Scientist: Where the binder docks, one residue of the target stands out: a lysine, its long charged side chain set among mostly uncharged neighbours. The target is a BACON domain-containing protein from Pseudomonas, and the binder is a 65-residue minibinder.

Target sequence: MHVTGWGCEMTPKNWKLTAYTNNTWTDVVGETAILASILVANTDPANAINVQLRLSGGAVILPASSVPASSSYALDLRSLNITTGETLQLQASAAGINAIASGAV

Starting binder: MSEFEKRVEEQVERKMRNFAEMVAEVLGLDPDDPEDRKEIEEYVEEFRENRRENIKEVLAPLDNN

Backbone model:
């Protein structure tokens, strides 16, 4: 793999999740990309929500973690590659999760 | 600054730092080299306001102040 300077075709992108239901693995990033970070927000004013992240092939990115009510959790992905046929997925124990992944395609 | 605004700015700075680190790695630039650092910072800065807008959207339901 070669990096050819600023003429490289890297385009910054955000992937937002704002209509999450619950208990279902849902694609957050469904395309080939390099990811720098993801921010997860629990919009429930009263209840903690458990959140997990994985690659669709089964690799665990974030094991089950409790996000307190009205709080957010930030995870550094350190240039995580999403390769062809892979997706970054989120699962949560209840509705109310917003998320934004950031990186480049 | 309000607590919500502080929360947003903290997340903006975190995402900008993470993005700059990713850009340096992908492009093979050295963040410790002043010329490379300048290129990285100029590139990522173009996206700061877009990042802020999107972070505000994701965090907006938490704003009870």
């Amino acid at each position: 793999m070669h990096v050819t300077g600023w003429g490289c075709e890297m385009t910054p992108k955000n992937w937002k999740l704002t209509a999450y239901t619950n208990n279902t693995w849902t694609d957050v990033v469904g395309e080939t990309a390099i990811l720098a970070s993801i921010l997860v927000a629990n919009t429930d004013p009263a209840n903690a929500i458990n959140v997990q992240l994985r690659l669709s092939g089964g690799a665990v990115i974030l094991p089950a973690s409790s996000v307190p009510a009205s709080s957010s959790y930030a995870l550094d992905l350190r240039s995580l590659n999403i390769t062809t046929g892979e997706t970054l997925q989120l699962q949560a124990s209840a509705a109310g999760i917003n998320a934004i992944a950031s990186g480049a395609v | 600054m309000s607590e919500f605004e502080k929360r947003v700015e903290e997340q903006v700075e975190r995402k900008m730092r993470n993005f700059a680190e990713m850009v340096a790695e992908v492009l093979g630039l050295d963040p410790d080299d002043p010329e490379d650092r300048k290129e990285i910072e100029e590139y990522v800065e173009e996206f700061r306001e877009n990042r802020r807008e999107n972070i505000k959207e994701v965090l907006a339901p938490l704003d009870n102040n």

Colleague: That lysine is Lys16. The binder lays two helices across the site, and Glu57 on its second helix forms a salt bridge with Lys16. Around it lie greasy patches (Met10, Ile34, Leu39, Ile100) and many small polar residues. Bear in mind that the poses and the verdicts on binding alike are computed; none of this has been measured.

Scientist: Trial 1 is N18M, in the middle of the binder's first helix. What happens?

Colleague: The edit is favored by the calculation, so it is carried forward. Asn18 touches the target's Ala36, Ser37 and Asp76, and hydrogen-bonds to Asp76. Met18 gives up that bond and the Ala36 contact but still lies against Ser37 and Asp76. Perhaps a longer, greasier side chain is worth more here than the polar contact.

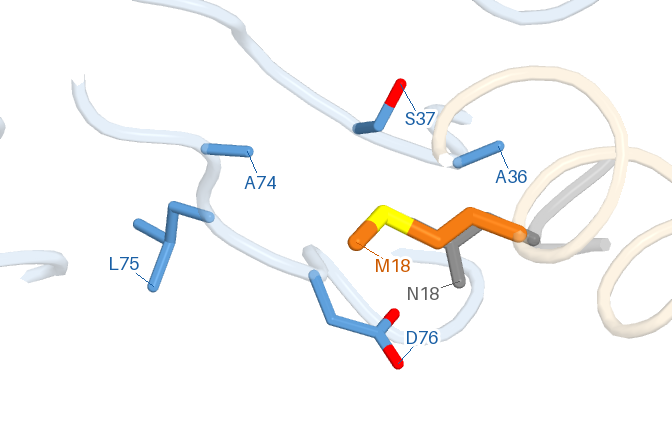
Close-up of N18M, with the old side chain in gray, the new one in orange and target residues including Ser37, Ala74 and Asp76 in blue. Dashes in these pictures mark polar contacts in a single prediction; the discussion ignores those that don't recur across predictions.

Scientist: Trial 2 turns to the binder residue that meets Lys16, on the second helix: E57L.

Colleague: This one is a much poorer predicted binder, and the best design so far stays as it was. Glu57 both touches Lys16 and pairs with its charge. With Leu57 the prediction no longer settles on a reliable pose, so there are no new contacts to compare. The likely reason is charge: leucine cannot form a salt bridge with lysine.

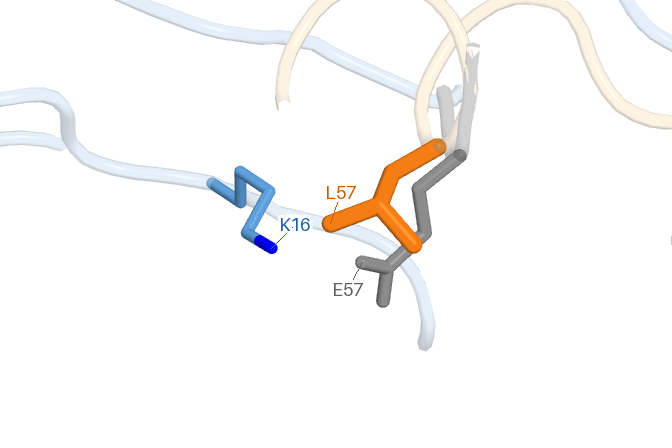
Close-up of E57L, laid onto the earlier design's pose, beside the target's Lys16.

Scientist: Trial 3 pairs two edits, M18G on the first helix and E57P on the second.

Colleague: Together they are predicted to weaken binding severely, and neither is kept. Met18 had been resting on Ser37 and Asp76, and Glu57 on Lys16; now neither position has a dependable placement. Glycine has no side chain to offer, and proline has no charge and tends to disrupt helices. The trial can't say which edit does more harm.

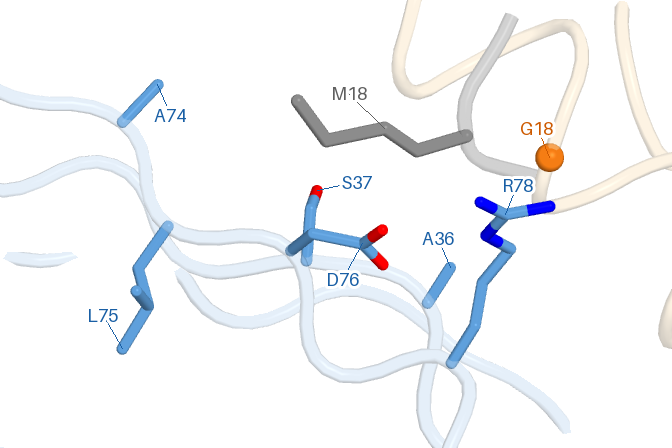
Close-up of M18G, near target residues including Ser37, Leu75 and Asp76.

Scientist: Trial 4 is K15M, on the first helix, facing the target's Ser37 and Ile100.

Colleague: Modelled binding gets stronger, and Met15 joins the best design so far. Lys15 makes hydrogen bonds to Ser37, Ser102 and the backbone of Ile100. Met15 makes none of these, and instead lies against Ser37, Leu39 and Ile100. An uncharged, flexible side chain probably suits the greasy pair Leu39 and Ile100 better. Nearby, the binder's Arg7, Gln11 and Arg51 also pick up hydrogen bonds.

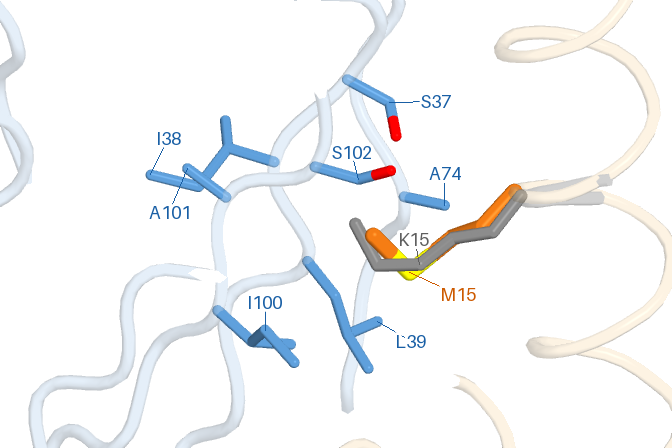
Close-up of K15M, with the target's Ser37, Leu39, Ile100 and Ser102 among the residues drawn.

Scientist: Trial 5 combines Q11E and M22F, both on the first helix.

Colleague: The pair is strongly disfavored by the calculation and is dropped. Glu11 keeps what Gln11 had, contact with Leu39 and a hydrogen bond to Ser72. Phe22 still reaches Met10, Ile34 and Ala36 and adds Arg78 and Ala104, but loses Ser79. The contacts look no poorer overall, so they don't explain so large a drop. Rigid bulk at position 22 is one possibility.

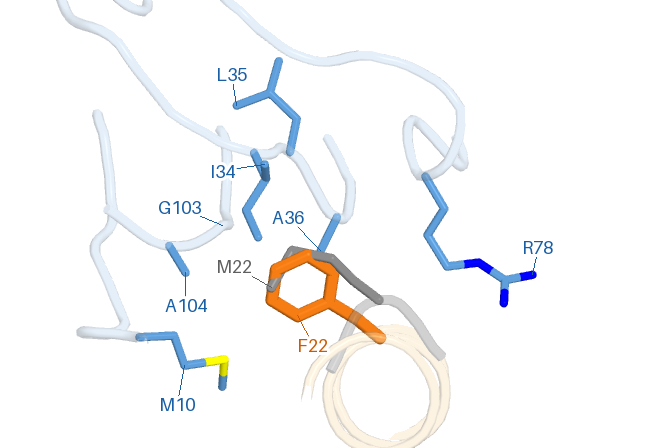
Close-up of M22F, among the target's Met10, Ile34, Ala36, Arg78 and Gly103.

Scientist: Trial 6 joins M15F on the first helix to E57Q on the second.

Colleague: Reduced affinity is expected, and the best design so far is unchanged. Phe15 touches more of the target than Met15 does, adding Ser102. Gln57 keeps a hydrogen bond to Lys16 but loses the salt bridge, since it carries no charge. That loss may matter, though the two edits aren't separated.

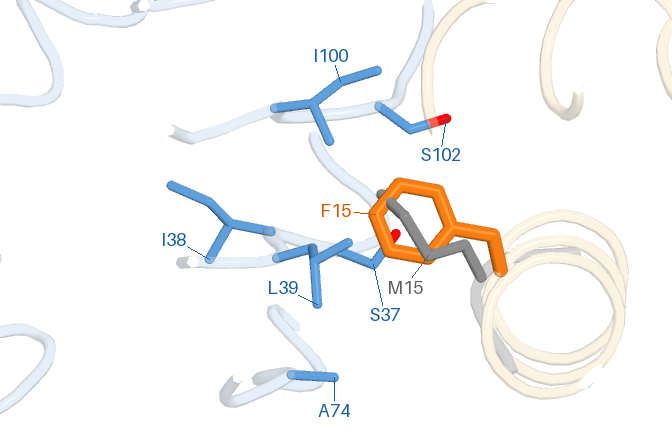
Close-up of M15F, with the target's Ser37, Leu39, Ile100 and Ser102 among those drawn.

Scientist: Trial 7 is L27Y, further along the first helix, by the target's Met10.

Colleague: The calculation sees no real difference, so the edit isn't carried forward. Leu27 touches only Met10. Tyr27 spreads over Val3, Trp6 and Met10 and hydrogen-bonds to the backbone of Met10. Those extra contacts bring no predicted gain, and the model doesn't show why.

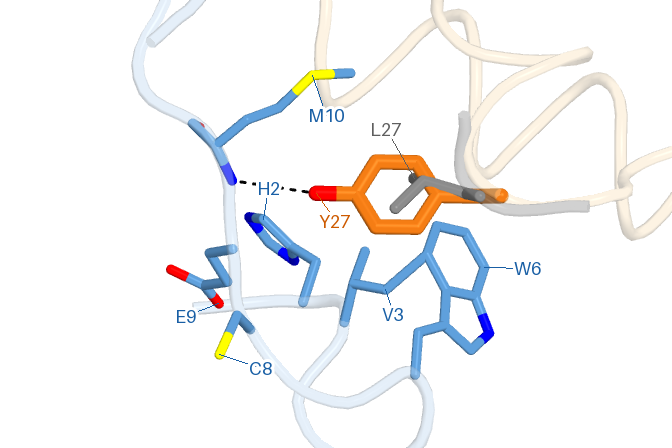
Close-up of L27Y, near the target's Val3, Trp6 and Met10.

Scientist: Trial 8 is N54G, on the second helix, where the asparagine meets Asn14 and Lys16.

Colleague: Predicted affinity hardly moves, and Asn54 stays. It touches both target residues and hydrogen-bonds to Lys16, while Gly54 only grazes Lys16 and Ile100. Small gains elsewhere, such as the binder's Phe47 reaching Lys13, may offset the missing side chain.

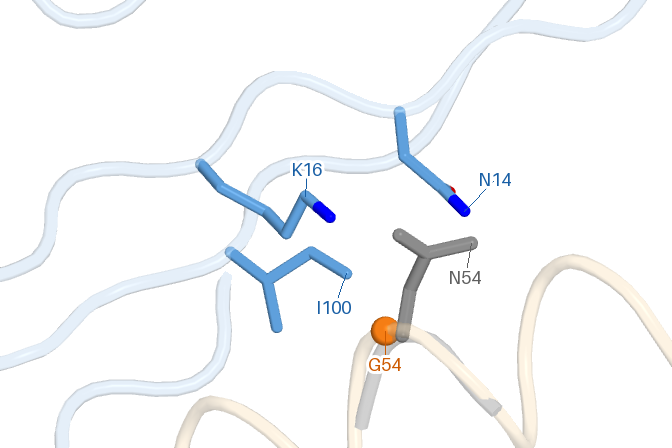
Close-up of N54G, with the target's Asn14, Lys16 and Ile100.

Scientist: Trial 9 has three edits: R7H and Q11E on the first helix, and F47N on the second.

Colleague: The trio is a better predicted binder and becomes the best design so far. Arg7 bonds to the backbone of Ser70, whereas His7 bonds to Ser72. Glu11 matches the contacts of Gln11, and Asn47 still touches Pro12 as Phe47 did. With so little changed, the contacts don't account for the gain, and no single edit can claim it.

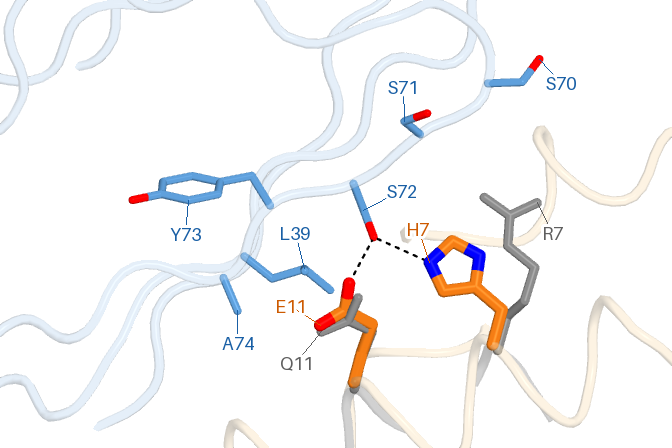
Close-up of Q11E and R7H, near the target's Leu39, Ser70 and Ser72.

Scientist: Trial 10 is E25Y and V26D on the first helix, with L59I on the second.

Colleague: Binding is predicted to weaken, so all three are set aside. Tyr25 touches Ser79 but loses the hydrogen bond Glu25 made to it. Asp26 keeps Ile34 and loses Met10. Ile59 merely brushes Leu39, which Leu59 had rested against. A charge beside Met10 and Ile34 is a plausible culprit, but the trial doesn't isolate it.

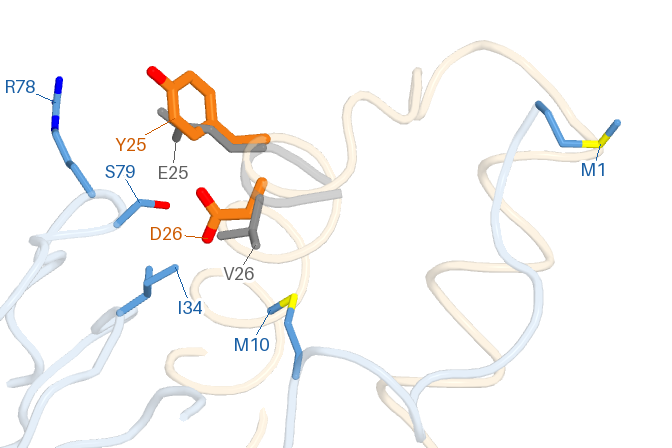
Close-up of V26D and E25Y, with the target's Met10, Ile34 and Ser79 among those drawn.

Scientist: Trial 11 brings R14L on the first helix, plus N47W and P61H on the second.

Colleague: A far poorer predicted binder results, and none of these edits is kept. Arg14 lies against Ala74, but Leu14 finds no lasting contact. Trp47 adds Lys13 to Pro12, and His61 adds a hydrogen bond to Asn98 while keeping Thr43. Meanwhile the binder's Leu62 loses Thr43 and Ser71. Gains and losses are mixed, and the drop can't be pinned on one edit.

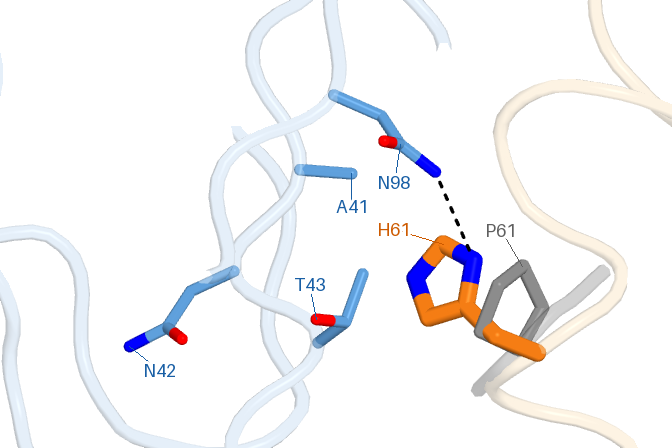
Close-up of P61H, near the target's Thr43 and Asn98.

Scientist: Trial 12 goes back to the partner of Lys16 with E57D.

Colleague: It comes out level with the best design so far, which keeps Glu57. Asp57 holds the salt bridge to Lys16 though it no longer packs along that side chain. The shared negative charge probably explains why so little changes.

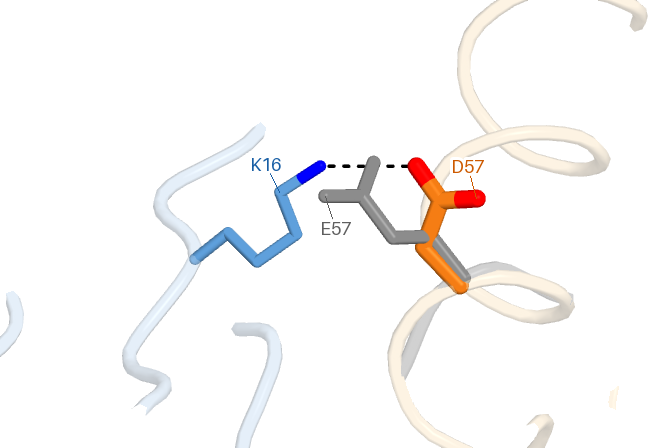
Close-up of E57D beside the target's Lys16.

Scientist: Trial 13 makes F19M and M22H on the first helix and L59F on the second.

Colleague: The modelled interaction gets much weaker, and the edits are discarded. Before them, Phe19 touches Pro12, Ala36 and Gly103; Met22 reaches Met10, Ile34, Ala36, Ser79 and Gly103; Leu59 meets Leu39. Afterwards the model has no trustworthy pose for any of the three. Histidine is more polar than methionine, which may suit this greasy pocket poorly, but the blame can't be divided.

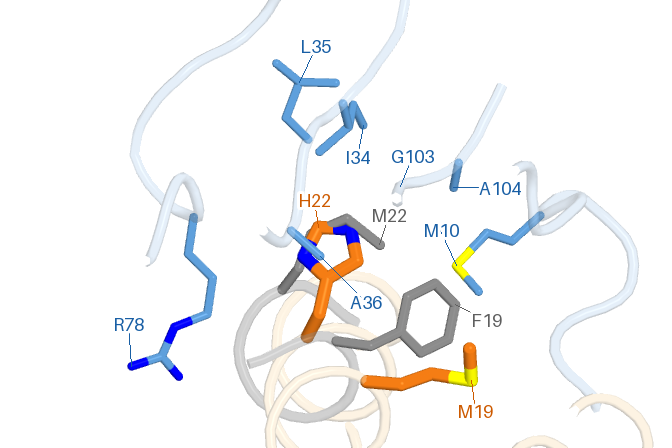
Close-up of M22H and F19M, around the target's Met10, Ile34, Ala36 and Gly103.

Scientist: Trial 14 is V58Q, on the second helix against Lys16, Asn98 and Ile100.

Colleague: No meaningful change is predicted, and Val58 remains. Gln58 adds hydrogen bonds to Thr18 and to the backbone of Leu17 and Ala99, and the binder's own backbone still bonds to Asn98. It gives up packing against Ala99. The new polar contacts may simply balance the lost greasy one.

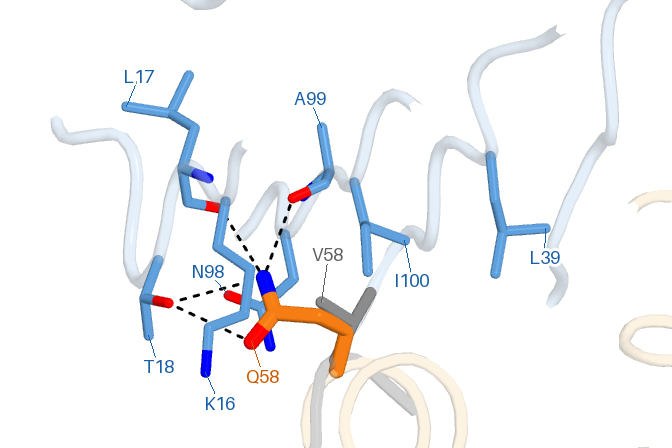
Close-up of V58Q, with the target's Lys16, Thr18, Asn98 and Ala99 among those drawn.

Scientist: Trial 15 sets E11K, M15L and F19L together, all on the first helix.

Colleague: These edits are expected to reduce affinity, and the best design so far stands. Lys11 loses the hydrogen bond to Ser72. Leu15 keeps only Leu39 of the four residues Met15 touches, and Leu19 keeps only Ala36. Shorter side chains at 15 and 19 may reach less of the target, though their shares of the loss are unknown.

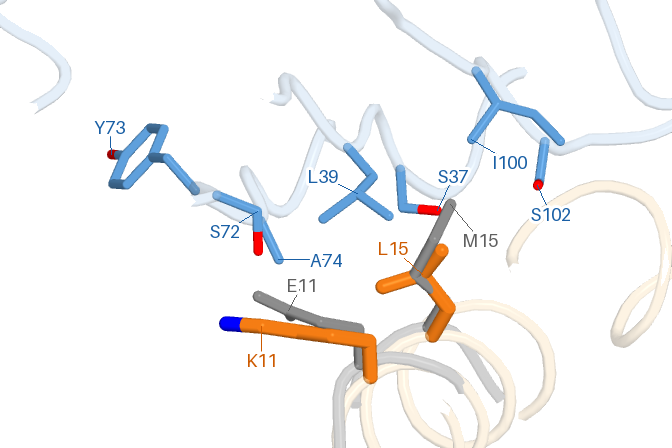
Close-up of M15L and E11K, near the target's Ser37, Leu39, Ser72 and Ile100.

Scientist: Trial 16 is R51L and L62I, both on the second helix.

Colleague: Together they are predicted to strengthen binding, and both are carried forward. Arg51 only skims Asn14 and Ser102; at Leu51 the binder's backbone hydrogen-bonds to Asn14. Ile62 keeps Thr43, Ser70 and Ser71 and adds Asn42. The binder's Asn47 and Asn54 also gain hydrogen bonds to Asn14. Removing a charge that was doing little may help, but the two edits aren't tested apart.

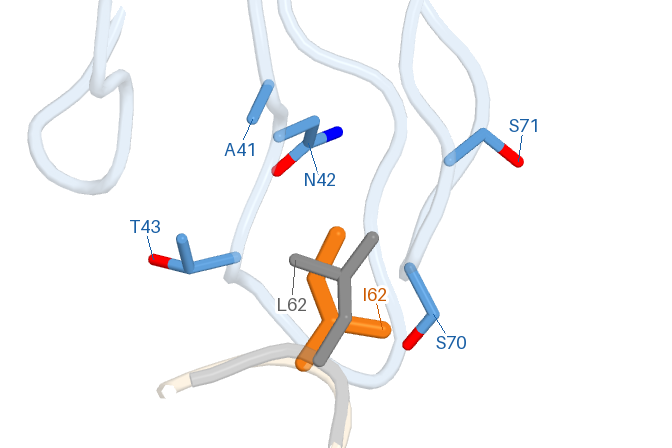
Close-up of L62I, with the target's Asn42, Thr43, Ser70 and Ser71.

Scientist: Trial 17 is a single edit, M15Y, on the first helix.

Colleague: It is heavily disfavored by the calculation, so Met15 stays. Met15 rests on Ser37, Ile38, Leu39 and Ile100; Tyr15 touches only Ser102. Hydrogen bonds from the binder's Glu11, Asn50 and Leu51 disappear too. The bulky, rigid ring probably doesn't fit where flexible methionine does.

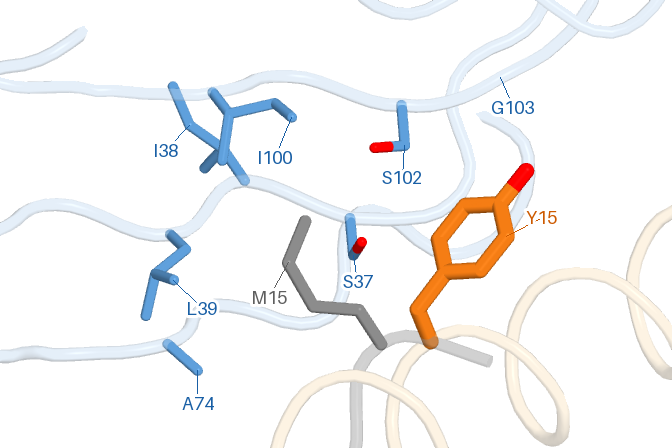
Close-up of M15Y, around the target's Ser37, Leu39, Ile100 and Ser102.

Scientist: Trial 18 pairs L27I on the first helix with L59G on the second.

Colleague: The pair makes a far poorer predicted binder and is rejected. Ile27 swaps Cys8 for Trp6 and keeps Met10. Gly59 loses Leu39 and just grazes Ala41. Losing the greasy side chain at 59 is a reasonable suspect, but not a proven one.

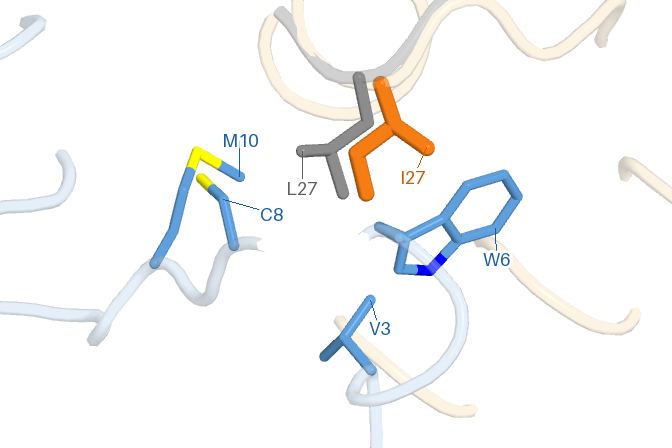
Close-up of L27I, near the target's Trp6, Cys8 and Met10.

Scientist: So which design ends up on top?

Colleague: The one from trial 16, carrying R7H, Q11E, K15M, N18M, F47N, R51L and L62I. It is predicted to bind far more strongly than the start.

Final binder: MSEFEKHVEEEVERMMRMFAEMVAEVLGLDPDDPEDRKEIEEYVEENRENLRENIKEVLAPIDNN

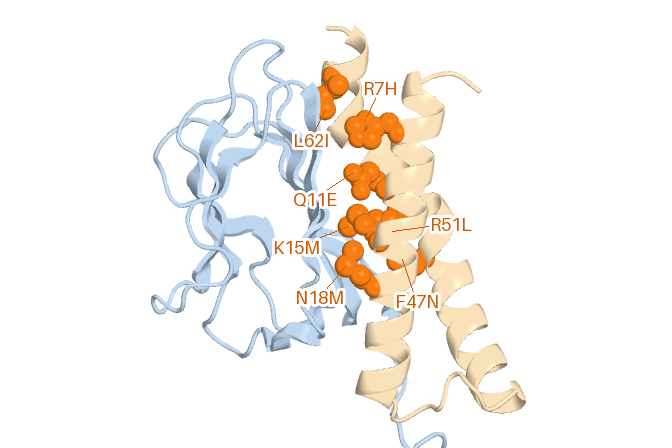
The whole final complex, with the target in pale blue, the binder in pale orange and the side chains that differ from the start as orange spheres.

Scientist: What does this target want from a binder, then?

Colleague: The predictions favor a negative charge facing Lys16. At position 57, Glu and Asp score alike, Leu alone is much worse, and Gln and Pro appear only in losing combinations. They also favor methionine at 15, against Ser37, Leu39 and Ile100: it beats Lys and Tyr in single edits, while Phe and Leu fail only in company. Met18 is preferred to Asn.

Around Met10, Ile34, Ala36 and Gly103, the best design keeps greasy Phe19, Met22 and Val26. Every trial altering them does worse, but always with other edits, so avoiding polar or charged replacements there is sensible rather than settled. The same doubt covers Leu59 against Leu39. Positions 27, 54 and 58 look more forgiving, since Tyr, Gly and Gln respectively change little on their own.

Near the polar edge, Glu11 and His7 can hydrogen-bond to Ser72, Asn47, Asn50 and Asn54 to Asn14, and Ile62 covers Thr43, Ser70 and Ser71. Above all, more contacts don't guarantee a better prediction: Phe22 and Tyr27 both gain neighbours without any gain in predicted affinity.